# Substitutions in a minibinder against an AsnC/Lrp ligand binding domain protein

The target is the transcription regulator AsnC/Lrp ligand binding domain-containing protein from Candidatus Bathyarchaeota archaeon.

Target sequence: MASAFVVIKVENREVEKVYADLVALSEVTEAHVIDGIYEVFLLVSTETMSAIEELVQKQIEQIEGVISTLTLIILDPDSKSTSEEIPLATAI

Starting binder sequence: DEALKELIDAYLSLLLLERNGKSESAKRFVATAKRYFKAYLKINFGMSDKEAEEFLKEIEKEFNQ

The two are predicted to dock like this:
Amino acid sequence: MASAFVVIKVENREVEKVYADLVALSEVTEAHVIDGIYEVFLLVSTETMSAIEELVQKQIEQIEGVISTLTLIILDPDSKSTSEEIPLATAI
Amino acid sequence: DEALKELIDAYLSLLLLERNGKSESAKRFVATAKRYFKAYLKINFGMSDKEAEEFLKEIEKEFNQ
Repeated sequence: MASAFVVIKVENREVEKVYADLVALSEVTEAHVIDGIYEVFLLVSTETMSAIEELVQKQIEQIEGVISTLTLIILDPDSKSTSEEIPLATAI
Repeated sequence: DEALKELIDAYLSLLLLERNGKSESAKRFVATAKRYFKAYLKINFGMSDKEAEEFLKEIEKEFNQ
């Protein structure tokens, strides 16, 4: 299981439309609109880090009105401890 | 460089969400996101825990001016 925060810059006047398209994606668990600056912050969850990258590149960035994205990926290891370590994060 | 500039801009936007957020869910989201920003700096820019905290605090100081 992998999680990420995705920051999405949106064209002026497209924020509500883009927000609606984003929350329709099953991988999106939370979304918050920032009024006045036309950005949406998402929390997404997928099985793998590469699935997050595909979601961003092939779905999120293809939504009409999305200008750019920044993704902070966090692996949620079932696992094997990284119990005191900070999750891995990357930019797209 | 450019990745760091994008991170700074995104963190400033997160601070704006924090300032304007009236719900507890927005506040919890912001608190969680701040941890992820710190982790990003440590992993991708090689900062220590202290260096990453100071970097984000410096952005917060500029935001509050």

All structures and binding outcomes here are computed predictions, not measurements.

## Design 1: A39N + I43F

Predicted binding by the A39N + I43F variant resembles that of its parent, the starting binder. On binder helix 2, position 39 goes from no stable contact to grazing target I74. Binder I43 rests on target I86 and L88, whereas the phenylalanine only brushes L75 and A89. Neither substitution is kept.

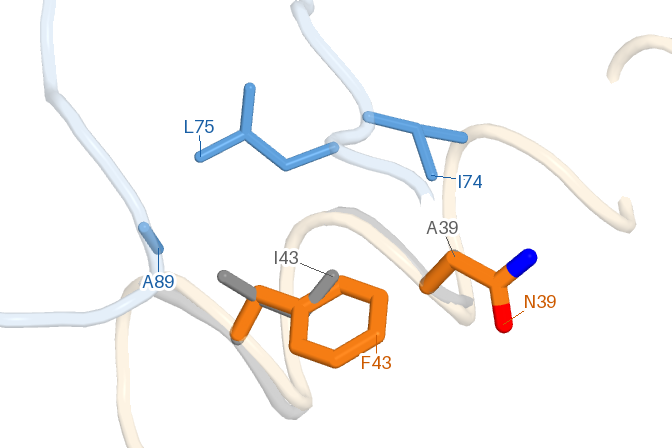
A39N + I43F near target I74, L75 and A89, with the old binder overlaid on the new pose, old side chains gray, new ones orange and target residues blue. Dashes in these pictures mark polar contacts in a single prediction; only those that persist from model to model count as bonds in the text.

## Design 2: Y36A

Y36A is predicted to leave the binder better able to bind the target. The tyrosine on helix 2 lies against target F5 and I74, and alanine keeps only F5. Meanwhile, binder F29 gains target L43, and binder F37 gains target F41. Removing the bulky ring may let the helix settle more snugly against the target's strands. This design becomes the parent.

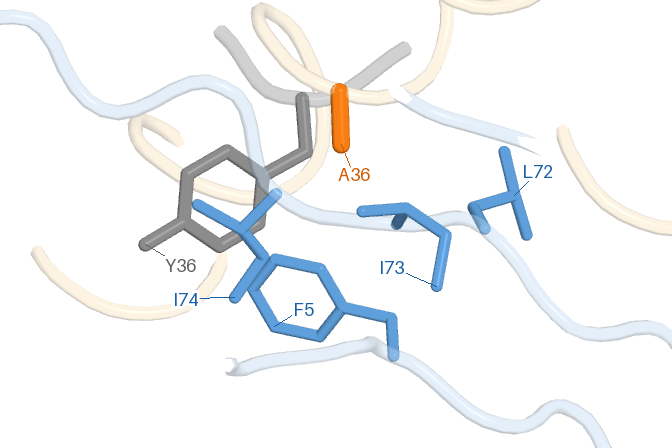
Y36A with target F5, L72, I73 and I74.

## Design 3: D9Y + F37L

Consider D9Y + F37L, which greatly worsens predicted binding. In the parent, D9 on helix 1 grazes target K9, while F37 on helix 2 sits against target F41 and L72. The variant cannot be placed reliably on the target, so there are no new contacts to interpret, and neither substitution can be blamed alone. Both are dropped.

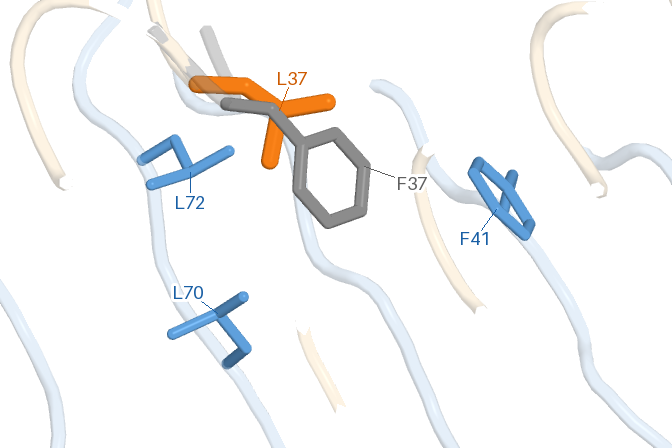
F37L with target F41, L70 and L72.

## Design 4: D9P

Binding is modelled for D9P, and the substitution hurts it. The aspartate's light touch on target K9 disappears, and proline finds no lasting partner. Proline lacks the backbone NH that a helix uses for hydrogen bonding, so it may disturb helix 1. Losing a negative charge near the lysine could also matter. The parent keeps D9.

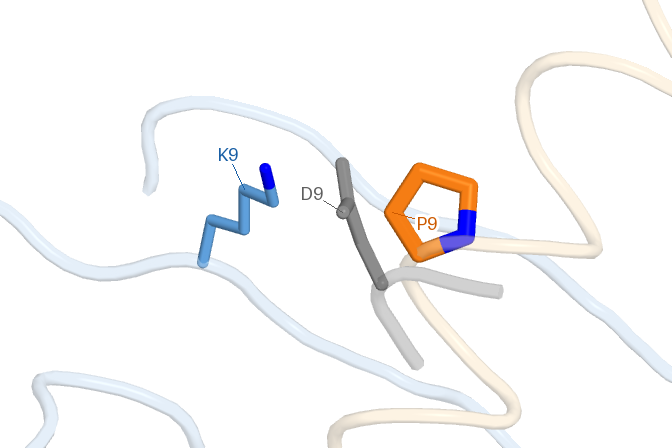
D9P beside target K9.

## Design 5: I43F

When you put I43F alone into the binder, predicted affinity holds. In this parent the isoleucine leans on target L75, while the larger ring only skims target A89. Giving up that hydrophobic contact at no clear cost suggests that this part of helix 2 contributes little. The parent is unchanged.

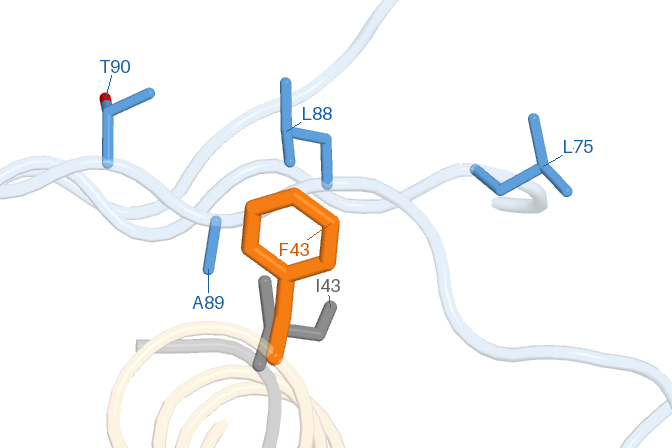
I43F with target L75, L88, A89 and T90.

## Design 6: F29Y

Computed binding by the F29Y variant is much like the parent's. Either ring on helix 2 nestles among target F5, E30, H32, F41, L42 and L43, and tyrosine adds a hydrogen bond to the L42 backbone. The binder shifts, so that its L17 gains target F41 while its F37 loses it. These changes may offset one another, and F29 stays.

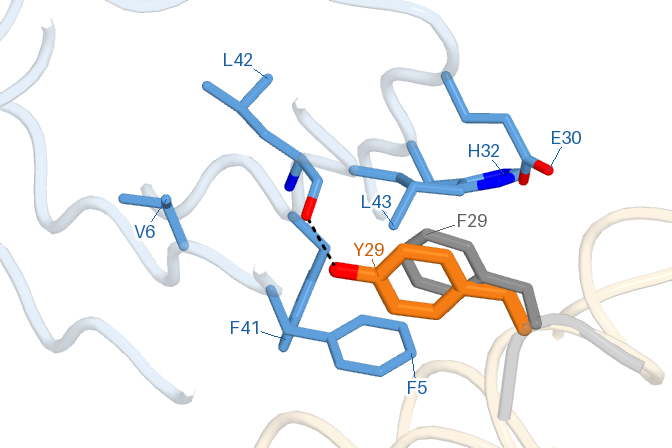
F29Y among target F5, V6, E30, H32, F41, L42 and L43.

## Design 7: L16W + R35V

L16W + R35V is expected to leave the binder about as able to bind as before. On helix 1, leucine's contact with target I37 gives way to tryptophan's contact with target I34, one hydrophobic partner for another. Position 35 on helix 2 has no consistent contact as either arginine or valine. Neither is carried forward.

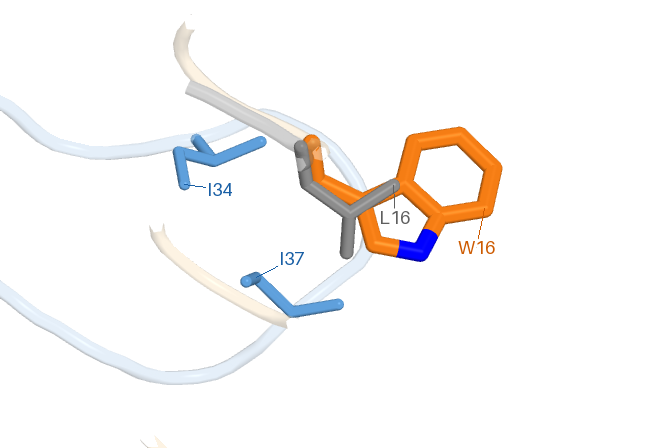
L16W with target I34 and I37.

## Design 8: I43L

Consider I43L, which tends to leave predicted binding alone. Leucine matches isoleucine in size but branches differently, and it loses the contact with target L75 without finding another. Again, that contact looks dispensable. The parent stays as it is.

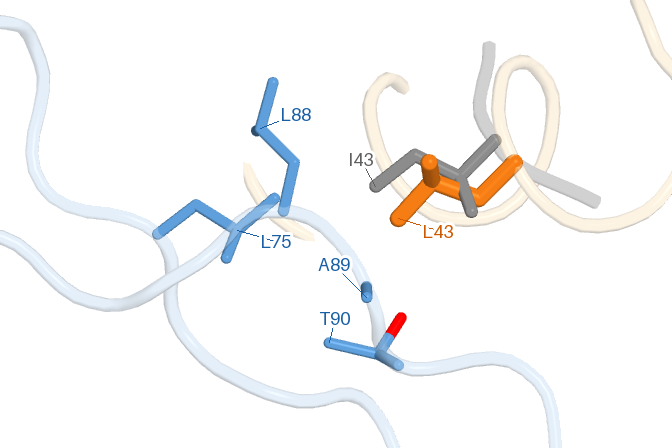
I43L with target L75, L88, A89 and T90.

## Design 9: A33I

Modelled next is A33I, which hurts predicted binding. The alanine on helix 2 sits against target F5, and isoleucine reaches both F5 and F41. Binder A36 also gains target I74, but binder F37 loses target F41. The branched side chain probably crowds a closely fitting spot, so its extra reach brings no benefit. A33 is retained.

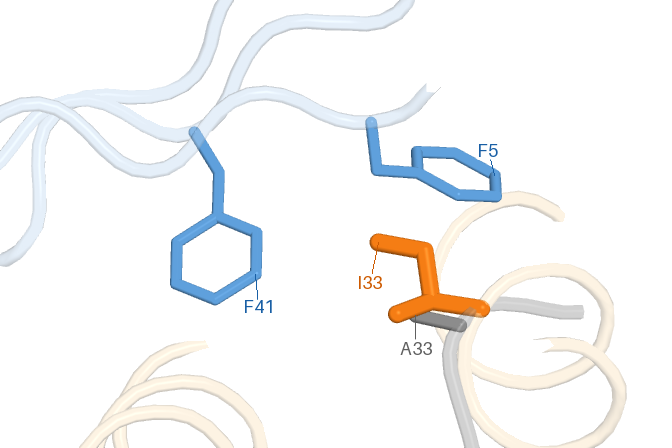
A33I with target F5 and F41.

## Design 10: T32G + Y40H

When you put T32G + Y40H into the binder, predicted affinity rises. Both helix 2 residues shrink. Threonine rests on target F5, which glycine only grazes, and histidine keeps tyrosine's contact with target L72 but not L70. Less bulk may suit the face lying across the target's strands, though the two effects cannot be separated. The pair enters the parent.

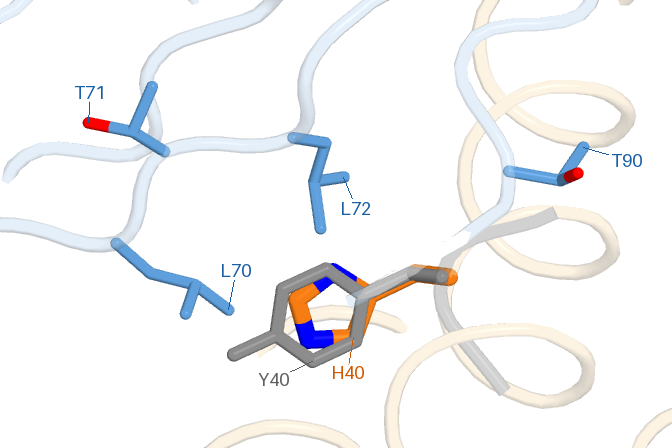
Y40H with target L70, T71, L72 and T90.

## Design 11: F37A

Predicted binding by the F37A variant is close to that of the parent. The phenylalanine contacts target F41 and L72, while alanine scarcely reaches L72. Binder L17 picks up target F41, which may compensate for the missing ring. The ring appears optional in this parent, but the substitution is not adopted.

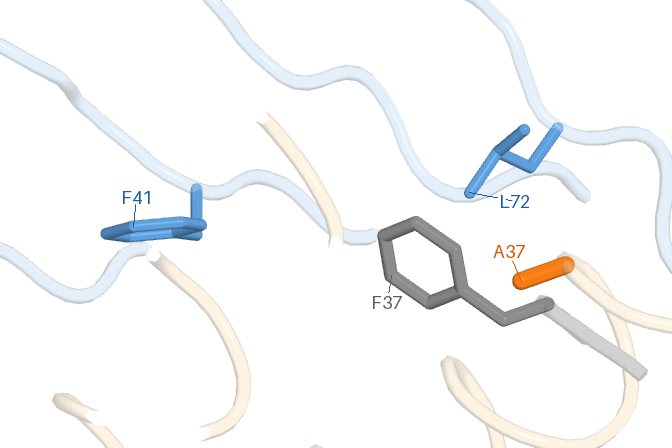
F37A with target F41 and L72.

## Design 12: N20Y

N20Y is predicted to make the binder far better able to bind. The asparagine on helix 1 has no regular partner, and tyrosine merely brushes target I34, which hardly explains so large a gain.

More happens along the helix. Binder D9 now lies against target loop residues I37 and Y38, and binder A10 moves from target V7 to Y38. Binder S13 loses its hydrogen bond to target E39 and here bonds to the I37 and Y38 backbone, while binder L16 loosens from target I34. The benefit may come from this closer fit to the loop. This design becomes the parent.

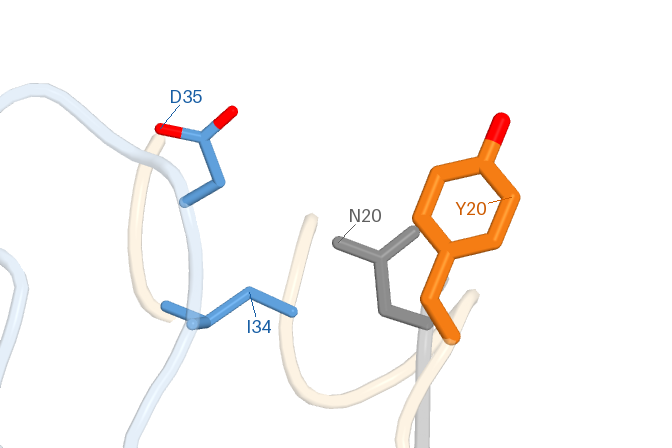
N20Y with target I34 and D35.

## Design 13: F29Q

Consider F29Q, which sharply worsens predicted binding. Phenylalanine touches target F5, E30, H32, F41, L42 and L43, but glutamine retains only L43. The binder shifts, and its D9 and A10 leave the target's I37 and Y38 patch. Binder S13, L14 and L16 instead gain target E39, F5 and I37, respectively. A flexible polar amide apparently cannot replace the aromatic anchor, so F29 stays.

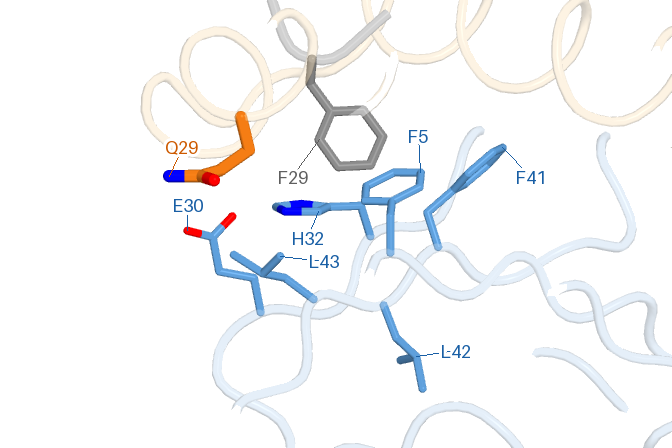
F29Q among target F5, E30, H32, F41, L42 and L43.

## Design 14: I43S

Binding is computed for I43S, which neither helps nor hurts it. The small, polar serine gives up isoleucine's contact with target L75 and makes no stable replacement. With phenylalanine and leucine also tolerated, position 43 seems peripheral. The parent is retained.

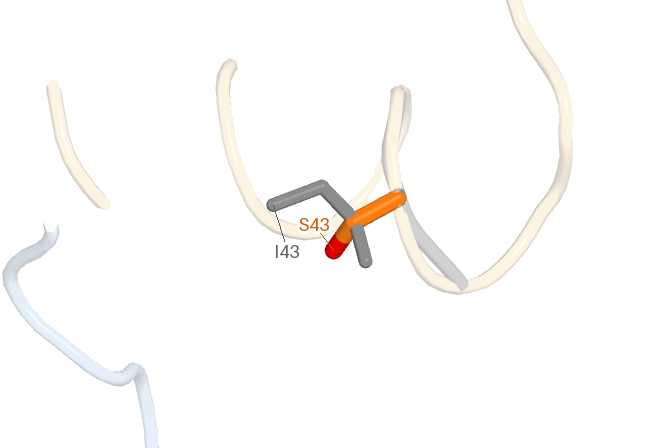
I43S, with the old binder overlaid on the new pose and no target residue near enough to draw.

## Design 15: F37Y

When you put F37Y into the binder, predicted affinity falls steeply. Both rings lie on target L70 and L72. Binder L7 gains target L70 and binder A36 loses target L72, modest changes that do not explain the drop. Since alanine is tolerated in an earlier parent, the trouble may be a hydroxyl forced into hydrophobic surroundings without a partner. F37 remains.

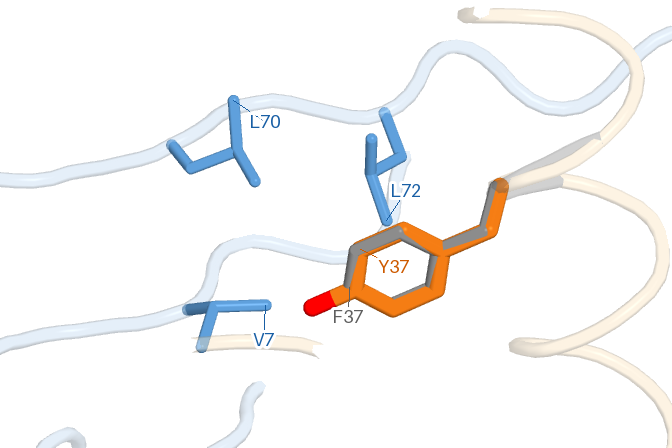
F37Y near target V7, L70 and L72, with the old binder overlaid on the new pose.

## Design 16: L17I

Predicted binding by the L17I variant trails that of the parent. Leucine on helix 1 spans target H32, I34 and F41. Isoleucine loses H32, while binder A10 regains target V7. Branching closer to the backbone probably fits this patch less well, despite similar hydrophobicity. The parent keeps L17.

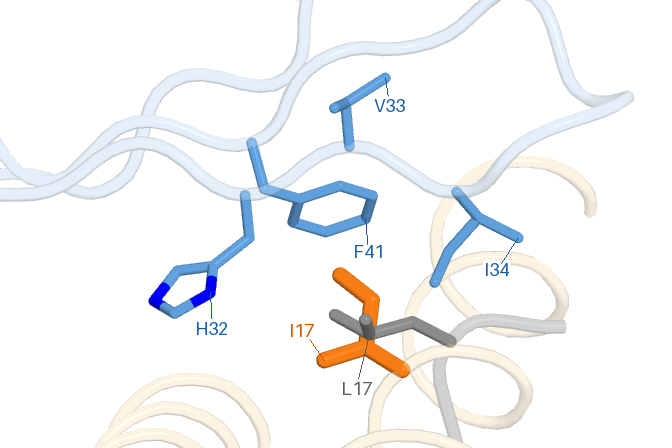
L17I with target H32, V33, I34 and F41.

## Design 17: L16F

L16F is expected to leave the binder much less able to bind. Leucine lightly touches target I34, D35 and G36, whereas phenylalanine presses on I37 and the binder shifts. Its D9 and A10 lose the target's I37 and Y38 patch, as A10 regains target V7 and S13 bonds to target E39. Tryptophan is tolerated here in design 7, so bulk may be costly only once helix 1 hugs the loop. L16 is kept.

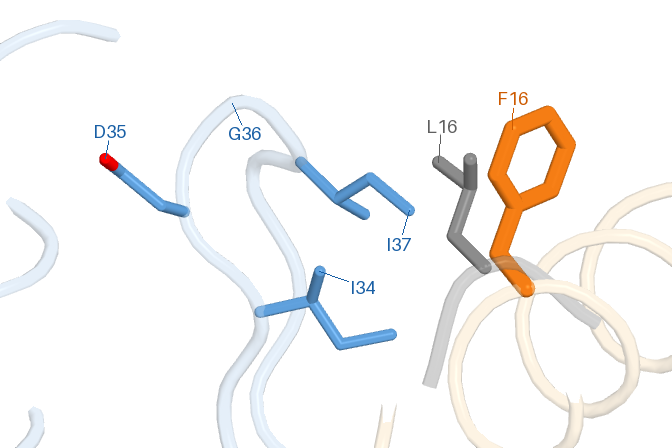
L16F with target I34, D35, G36 and I37.

## Design 18: L16Q + L17E

Consider L16Q + L17E, which makes modelled binding far worse. Glutamine replaces L16's light contacts with a hydrogen bond to the target D35 backbone. Glutamate only grazes target V33 and I34, where L17 covers H32, I34 and F41. The binder shifts, again trading its D9 and A10 loop contacts for target V7 and E39. A charge on this largely hydrophobic patch is a plausible cause, but neither substitution is tested alone. Both are dropped.

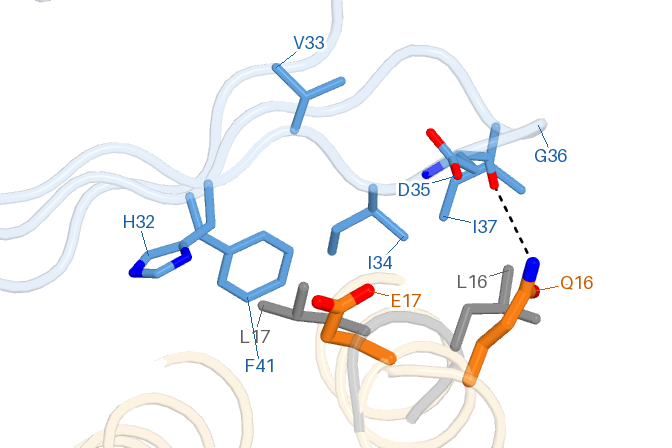
L16Q + L17E with target H32, V33, I34, D35, G36, I37 and F41.

## What this target wants from a binder

The best overall is design 12, which carries N20Y + T32G + Y36A + Y40H. It has a confidently modelled interface and is predicted to bind far better than the starting binder.

Final sequence: DEALKELIDAYLSLLLLERYGKSESAKRFVAGAKRAFKAHLKINFGMSDKEAEEFLKEIEKEFNQ

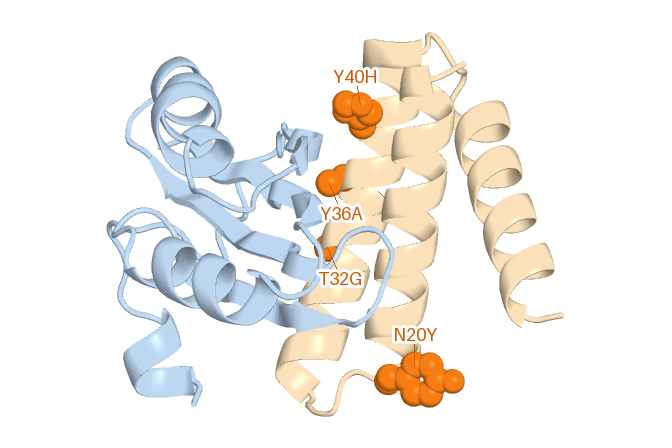
The whole final complex, with the target pale blue, the binder pale orange and side chains that differ from the start as orange spheres.

On binder helix 2, the predictions favor an aromatic anchor at 29, phenylalanine or tyrosine, in the patch around target F5, H32 and F41. They prefer small residues facing target F5, with alanine at 33 and 36, and they favor G32 and H40 as a pair. Binder position 37, by target L70 and L72, accepts phenylalanine or, in an earlier parent, alanine. Position 43 is permissive.

On helix 1, they favor leucine at 17 across target H32, I34 and F41, with binder L14 also resting on F41. Tyrosine at 20 is strongly favored, and comes with binder D9, A10 and S13 lying along the target's I37 and Y38 loop.

The predictions argue against proline at binder position 9, isoleucine at 17 or 33, glutamine at 29 and tyrosine at 37. Once the loop is engaged, they also disfavor phenylalanine at 16 and polar replacements for L16 and L17 together.